# Side-chain swaps in a minibinder against a DUF4145 protein

A tyrosine, one helical turn from a lysine, is the landmark of this site on a DUF4145 domain-containing protein from Acholeplasma laidlawii. The binder is a helical miniprotein of 74 residues.

Target sequence: MSTPTSLELNYLTATLLLNYYNNKVEKKHKKTKDSVSEFRIKHPAYIDVPMSMMHLSIICARELYEAKQRDGLQEADWLRLRELRNSIAHAVKKEDQEIRFIATSEEVFTILNKLNKHLYDKYNLDTNKTWQAHIKNYYKDLDRY

Starting binder: MDIVVVLKIAAELMIMFLEEVKKPSKKDLKELRKLLKKMDKELSKKDYDKEKIKKTYDELMRVADRIDEENEKQ

Folding the sequences together gives this model.
């Protein structure tokens, strides 16, 4: 059984962190019962941190693309990730970046989930001892809230 | 990008989140910032030691986890 490349490990690590923070956001948002607009204003770190983790995940995905490790996504998906990241990054004000993140995040997660499913299947990561050791070394207790 | 750069960025983001959301003590924030600075110092070397950075990240995460536990009980 092969192991993920270093670039694939970067990507997987970034998306693991993104999922961790998204779970925190979802739990907090459900507790507050705020609208998305109210939640963003009241709890900015719950938006800004996942937005930064998504940005990191897309950068890691771009490194895969540039290194020709492009299996798992269609060319259109790779281009769409770049477009969505650029849309967020080009906003002049931080508030506009947050609004664009909220508006585009579902589409970004859909694409990233395709790539994650591909890599999990490719390396059988749910039972992969190298991956489990990697998680233990960098990110213990992912299920703790 | 090296995995330890990903970990350093993650540590920065974790500290931002904790500071805003959990409002940890000044002592705990100083400890987190000291550990982050230690990661940054090693990363700035031409010949940085990845294992040293990973161990510092592990220590930082243990502090962050303790802060999360304390705030969950409140």
């Amino acid at each position: 059984m092969s192991t993920p490349t270093s670039l694939e490990l970067n990507y997987l690590t970034a998306t693991l962190l993104l999922n961790y923070y998204n779970n925190k956001v979802e739990k907090k948002h459900k507790k507050t019962k705020d609208s998305v607009s109210e939640f963003r204003i009241k709890h900015p770190a719950y938006i800004d941190v996942p937005m930064s983790m998504m940005h990191l995940s897309i950068i890691c995905a771009r490194e895969l693309y540039e290194a020709k490790q492009r299996d798992g996504l269609q060319e259109a998906d790779w281009l769409r990730l770049r477009e969505l990241r650029n849309s967020i990054a080009h906003a002049v004000k931080k508030e506009d970046q947050e609004i664009r993140f909220i508006a585009t995040s579902e589409e970004v997660f859909t694409i990233l989930n395709k790539l994650n499913k591909h890599l999990y299947d490719k390396y059988n990561l749910d039972t992969n001892k190298t991956w489990q050791a990697h998680i233990k070394n960098y990110y213990k207790d992912l299920d703790r809230y | 990008m090296d995995i330890v750069v990903v970990l350093k960025i993650a540590a920065e983001l974790m500290i931002m989140f904790l500071e805003e959301v959990k409002k940890p003590s000044k002592k705990d924030l100083k400890e987190l910032r000291k550990l982050l600075k230690k990661m940054d110092k090693e990363l700035s070397k031409k010949d940085y030691d990845k294992e040293k950075i990973k161990k510092t990240y592990d220590e930082l995460m243990r502090v962050a986890d303790r802060i999360d536990e304390e705030n969950e009980k409140q």

All structures and binding effects here come from computation, with nothing measured at the bench. Each variant is compared with the incumbent, meaning the best design so far. The first incumbent is the starting binder, which has no reliably modelled position on the target.

## K54I

Against the target, K54I makes for a worse predicted binder. The swap replaces a flexible, charged side chain in binder helix 3 with a branched hydrophobic one. Neither version docks convincingly, so there are no contacts to explain the difference. K54 stays.

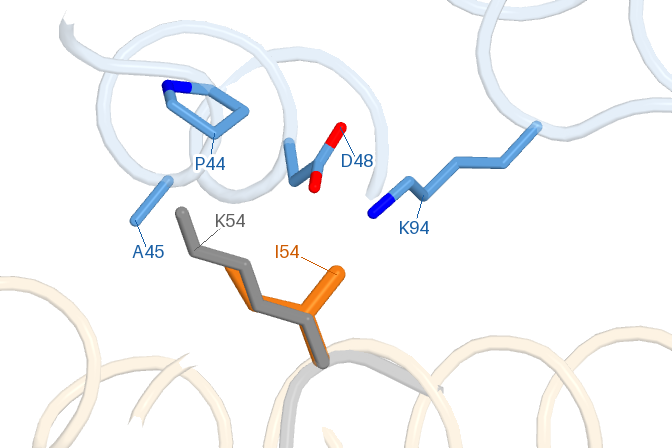
K54I near target P44, A45, D48 and K94, with the old binder laid onto the new pose; close-ups show old side chains gray, new ones orange and target residues blue. Only one of the repeated predictions is pictured each time, with dashes for its possible hydrogen bonds; a bond that most other predictions lack is treated as absent in the text.

## D65E

So, D65E versus the incumbent: the variant is predicted to bind tighter. The model now settles on a pose, although E65, in binder helix 3, makes no consistent contact with the target. Glutamate keeps the charge and generally suits helices better than aspartate, so the benefit may be indirect. D65E is carried forward.

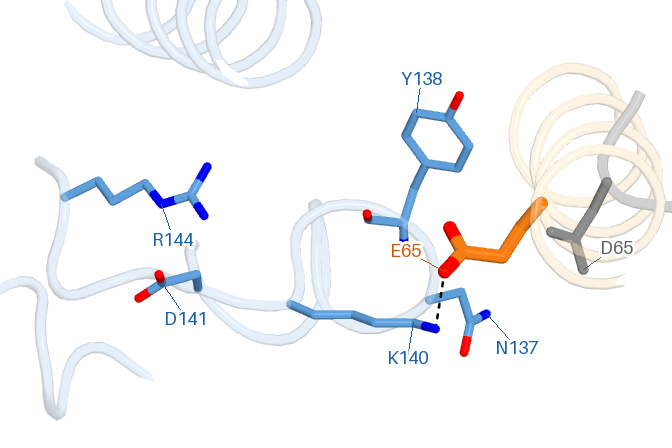
D65E with target N137, Y138, K140, D141 and R144.

## F17Y

Re: F17Y, this binder is expected to hold the target far more loosely. F17, in binder helix 1, nestles among target Y21, K24, Y46 and V49, whereas the tyrosine version has no dependable pose. The only addition is a hydroxyl, which probably lacks room or a hydrogen-bond partner in this largely nonpolar patch. F17 stays.

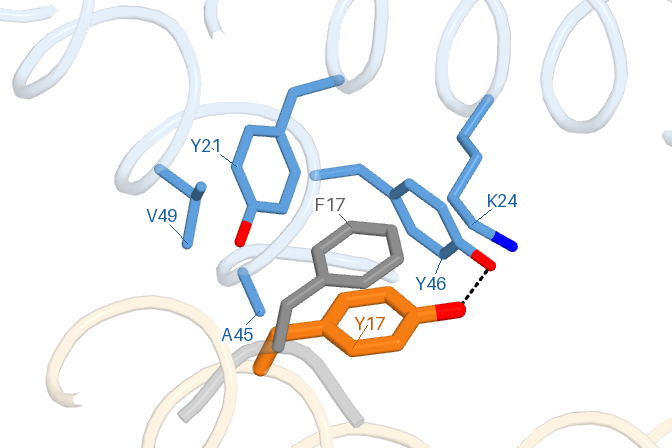
F17Y with target Y21, K24, A45, Y46 and V49.

## A10S

For predicted binding, A10S is about neutral. A10, in binder helix 1, rests against target L17. Serine only grazes target L17, Y21, M53 and L56, while binder M1 picks up contact with target L56. These small changes may offset each other, and the incumbent keeps its alanine.

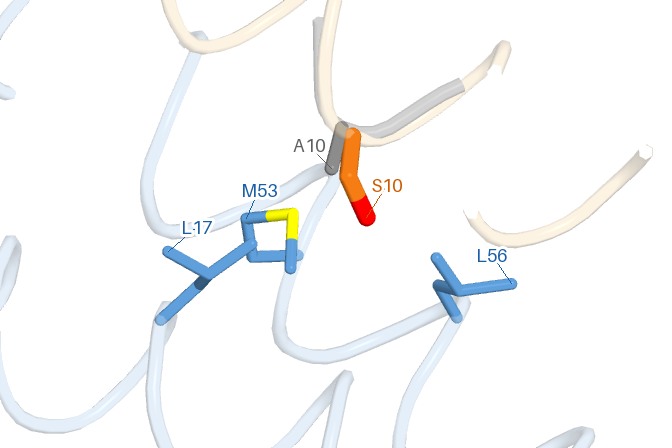
A10S with target L17, M53 and L56.

## E20M

E20M makes for a worse binder in the model. E20, in binder helix 1, lies against target A45, and with methionine the pose becomes uncertain. A long hydrophobic side chain might seem a good partner for alanine, but it apparently offers no useful fit here. The swap is dropped.

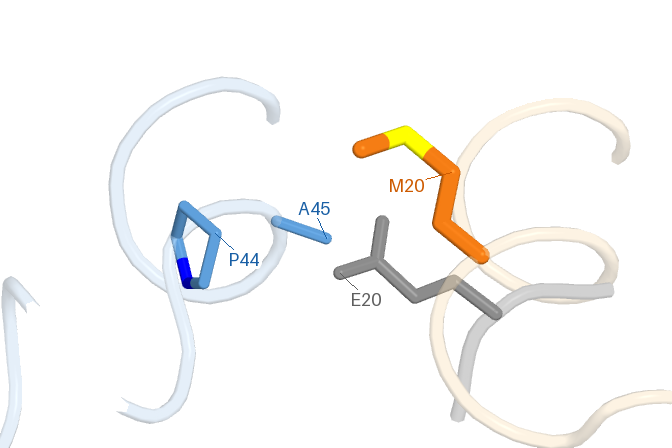
E20M with target P44 and A45.

## M1S

Set against the incumbent, M1S is predicted to bind far more weakly. M1, in the loop at the binder's N terminus, hydrogen-bonds through its backbone to target N10 and E63. Serine has the same backbone atoms, yet no reliable pose remains. That suggests the methionine side chain helps seat the terminus, and M1 is kept.

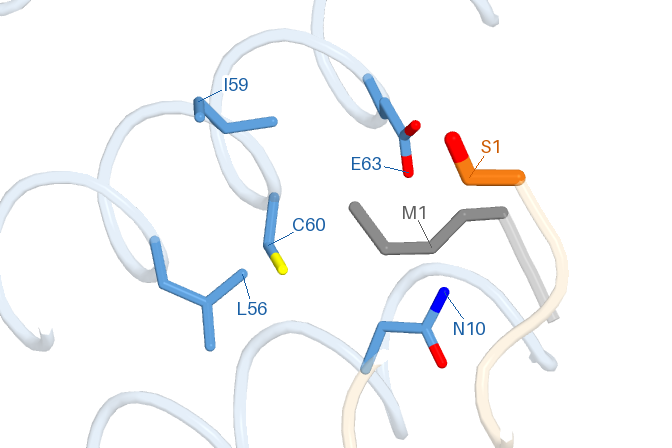
M1S laid onto the earlier pose, with target N10, L56, I59, C60 and E63.

## L13P

With L13P, the binder is expected to grip the target much more tightly. L13, in binder helix 1, contacts target S52 and M53, and proline keeps both while adding V49. Binder V6 also gains target L56, and binder A10 gains target M53. In exchange, binder I3 loses target L9, binder V6 loses target T13, and the salt bridge from binder D68 to target K24 breaks.

Proline is usually risky inside a helix because it has no backbone NH to donate. Here its compact ring, perhaps with a slight bend, may let the helix lie closer to the target's hydrophobic surface. The incumbent becomes D65E/L13P.

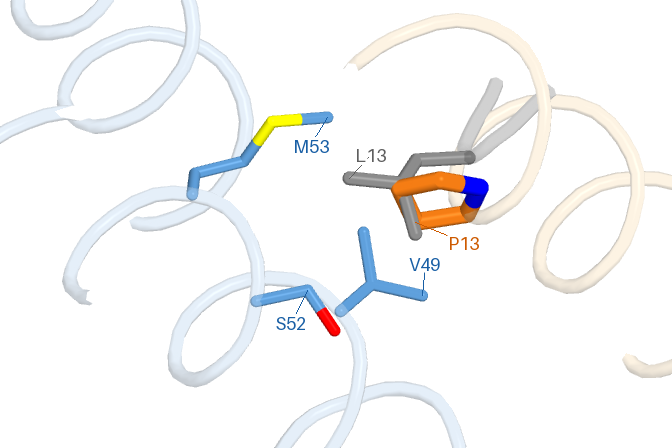
L13P with target V49, S52 and M53.

## V21Q

For modelled binding, V21Q is very harmful. Binder V21, in helix 1, leans on target Y46. Glutamine still touches that ring, and the salt bridge between binder D68 and target K24 even returns. The contacts alone don't explain the loss, though a flexible polar amide plausibly covers an aromatic ring less well than valine. V21 stays.

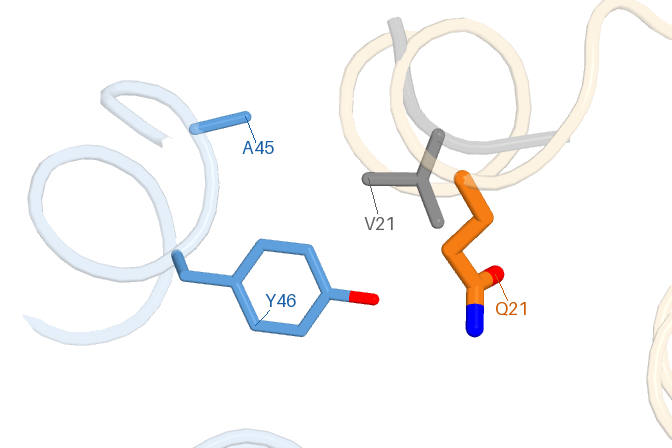
V21Q with target A45 and Y46.

## F17Y on the D65E/L13P incumbent

On this background, F17Y makes for a much worse predicted binder. Binder F17 now contacts target A45 as well as Y21, K24, Y46 and V49, and tyrosine again leaves the docking unresolved. The repacking around P13 apparently does nothing to accommodate a hydroxyl, so the swap is dropped.

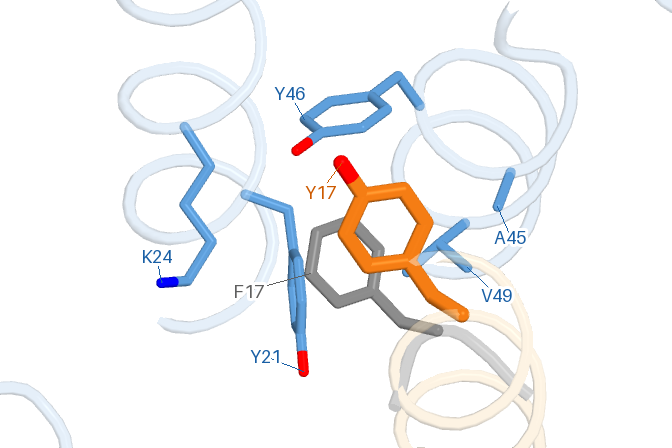
F17Y laid onto the earlier pose, with target Y21, K24, A45, Y46 and V49.

## M14K

So, M14K versus the incumbent: the variant is computed to bind far more weakly. M14, in binder helix 1, lies against the ring of target Y21, while the lysine version finds no trustworthy pose. Lysine has similar reach but ends in a charge, which is likely costly to shield from water here. M14 stays.

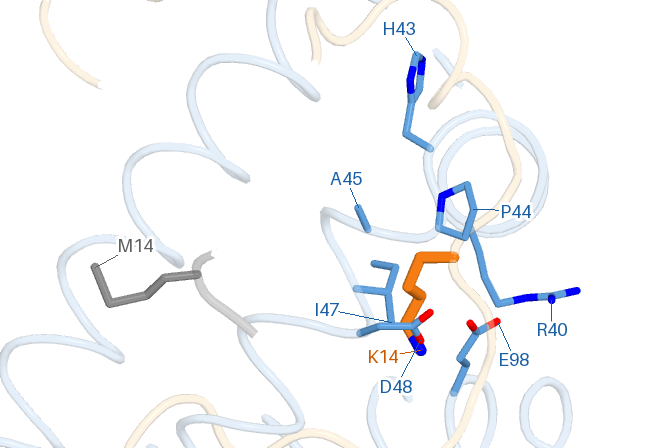
M14K laid onto the earlier pose, with target R40, H43, P44, A45, I47, D48 and E98.

## V6E

Re: V6E, the prediction is a much looser hold on the target. V6, in binder helix 1, sits against target N10 and L56. With glutamate the binder docks differently, and E6 contacts target K24 and forms a salt bridge with it. The likely reading is that a carboxylate cannot occupy valine's spot, and one ion pair does not repay losing the original arrangement. V6 stays.

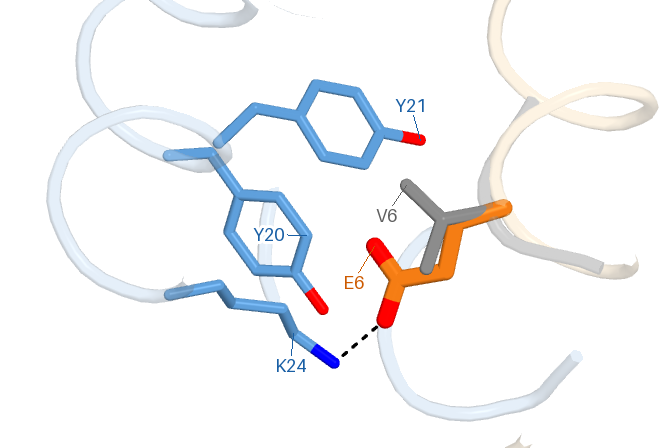
V6E with target Y20, Y21 and K24, the old binder laid onto the new pose.

## E20A

For predicted binding, E20A is beneficial. Where binder E20 presses on target A45, alanine only brushes it. Binder F17 also loses target A45, while binder L7 gains target Y138. Since methionine fares worse at this position on an earlier incumbent, removing the charge seems insufficient. A small, helix-friendly side chain may let the binder settle more comfortably. The incumbent becomes D65E/L13P/E20A.

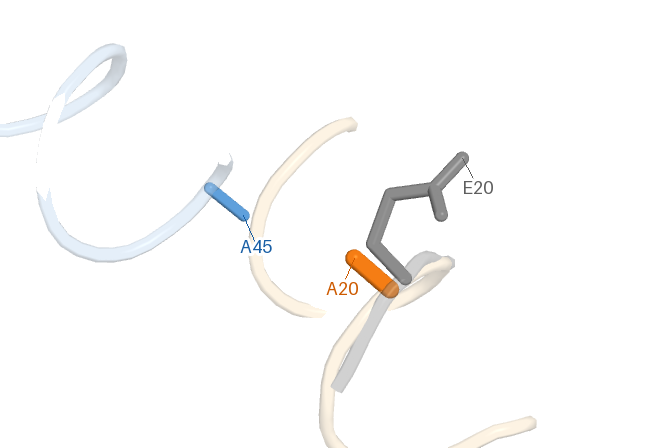
E20A with target A45.

## F17Y on the D65E/L13P/E20A incumbent

Against the target, F17Y again makes for a far worse modelled binder. Binder F17 contacts target Y21, K24, Y46 and V49, and tyrosine yields no convincing pose. Trimming nearby position 20 does not rescue it, which points to the hydroxyl itself as the problem. F17 stays.

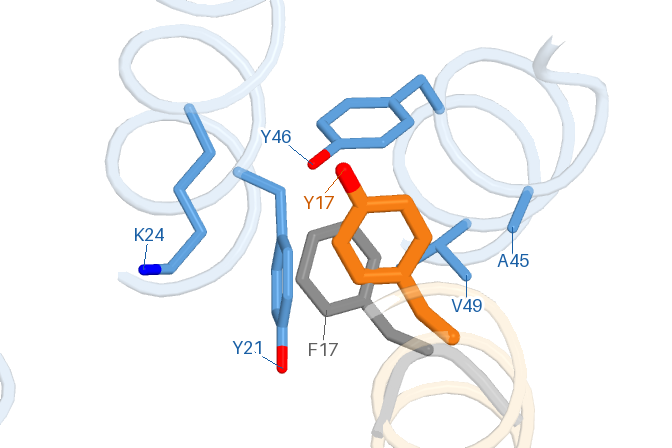
F17Y laid onto the earlier pose, with target Y21, K24, A45, Y46 and V49.

## V21Q on the D65E/L13P/E20A incumbent

Compared with this incumbent, V21Q is predicted to bind more weakly. Binder V21 rests on target Y46, but glutamine only skims Y46 and K24, and the pose shifts. Binder I3 and M61 gain target L142 and W131 respectively, binder L7 loses target Y138, and binder E51 comes close to the like-charged target D143. Both glutamine results suggest valine is the better partner for Y46, and it stays.

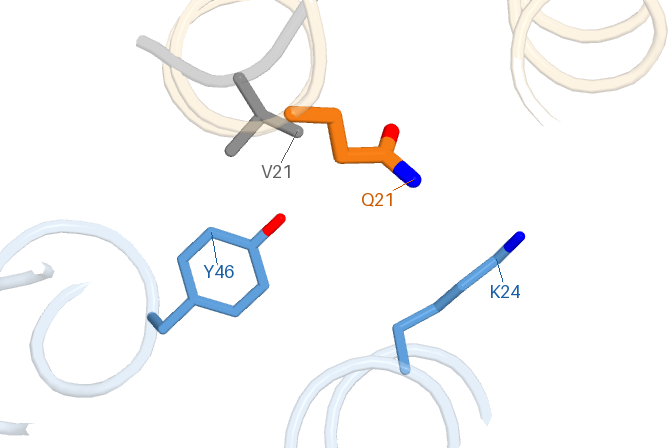
V21Q with target K24 and Y46.

## A10S on the D65E/L13P/E20A incumbent

Here A10S is expected to bind the target far more loosely. Binder A10 now sits against target M53. The serine variant adopts another pose, with only glancing contact from S10 to target T13, L17 and L56. The same swap is neutral earlier, when alanine faces target L17, so the later packing may leave less tolerance for a polar group. A10 stays.

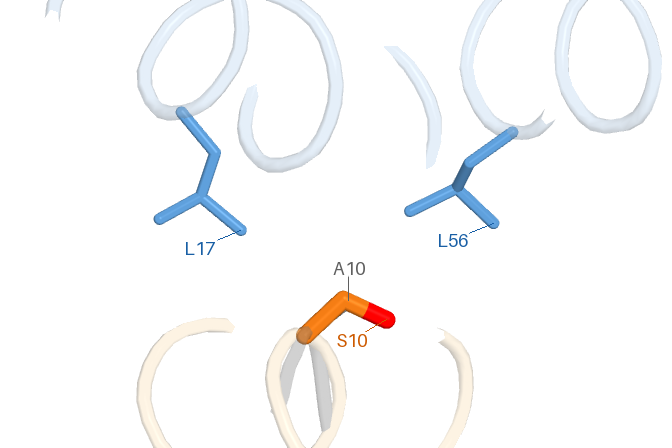
A10S with target L17 and L56, the old binder laid onto the new pose.

## M16F

For computed binding, M16F is very harmful. M16, in binder helix 1, has no lasting contact with the target, yet phenylalanine leaves the pose uncertain. The contacts give no explanation, though a rigid ring might crowd the interface edge or disturb the binder's own packing. M16 stays.

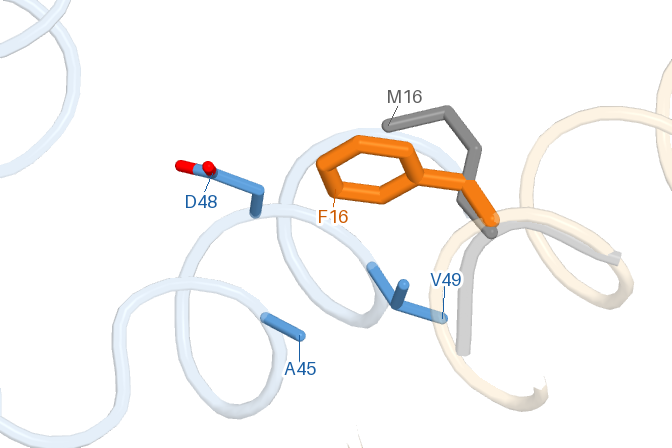
M16F laid onto the earlier pose, with target A45, D48 and V49.

## M1L

M1L makes for a far worse predicted binder. Binder M1 has its backbone hydrogen bonds to target N10 and E63 and also lies against E63, while leucine gives no reliable pose. With serine also losing out, hydrophobicity alone seems insufficient, and methionine's long, unbranched shape may matter. M1 stays.

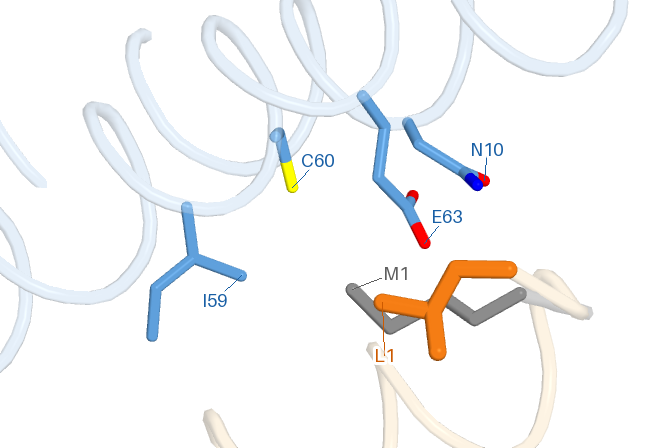
M1L laid onto the earlier pose, with target N10, I59, C60 and E63.

## The final design and what the target favors

The best design overall is D65E/L13P/E20A, with a confidently modelled interface and far better predicted binding than the start.

Final sequence: MDIVVVLKIAAEPMIMFLEAVKKPSKKDLKELRKLLKKMDKELSKKDYDKEKIKKTYDELMRVAERIDEENEKQ

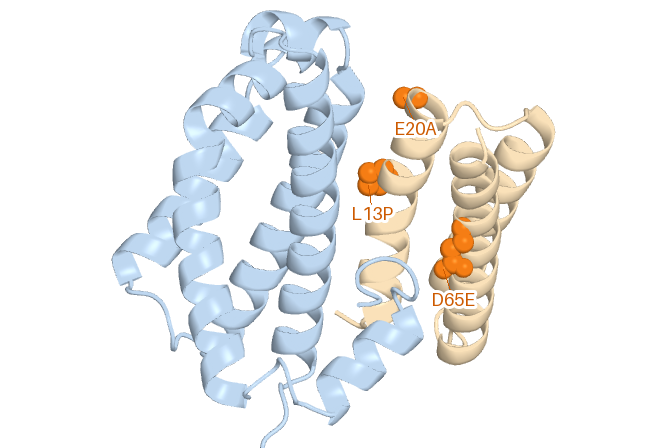
The final complex, with the target pale blue, the binder pale orange and the side chains that differ from the start as orange spheres.

The predictions favor a mostly nonpolar face along binder helix 1, tethered by methionine at position 1 near target N10 and E63. Binder I3 contacts target N10, T13, H134 and Y138, binder L7 meets Y138, and binder V6 and I9 cover target L56. Of these four binder positions, only 6 is tested, and it prefers valine to glutamate.

The middle of the helix favors compact side chains: alanine at 10 against target M53, and proline at 13 against target V49, S52 and M53. Further along, target Y21 and Y46 suit hydrophobic partners, namely binder M14, F17 and V21, with a small alanine at binder position 20.

Helix 3 plays a less clear role. Binder K54 touches target Y138, and binder E65 is preferred to aspartate despite ending up beside the like-charged target D141.

The predictions argue against hydroxyls at binder positions 10 and 17, charges at 6 and 14, glutamine at 21, a ring at 16, a long side chain at 20, and serine or leucine at 1. In these models, a new salt bridge does not make up for disturbing the hydrophobic fit.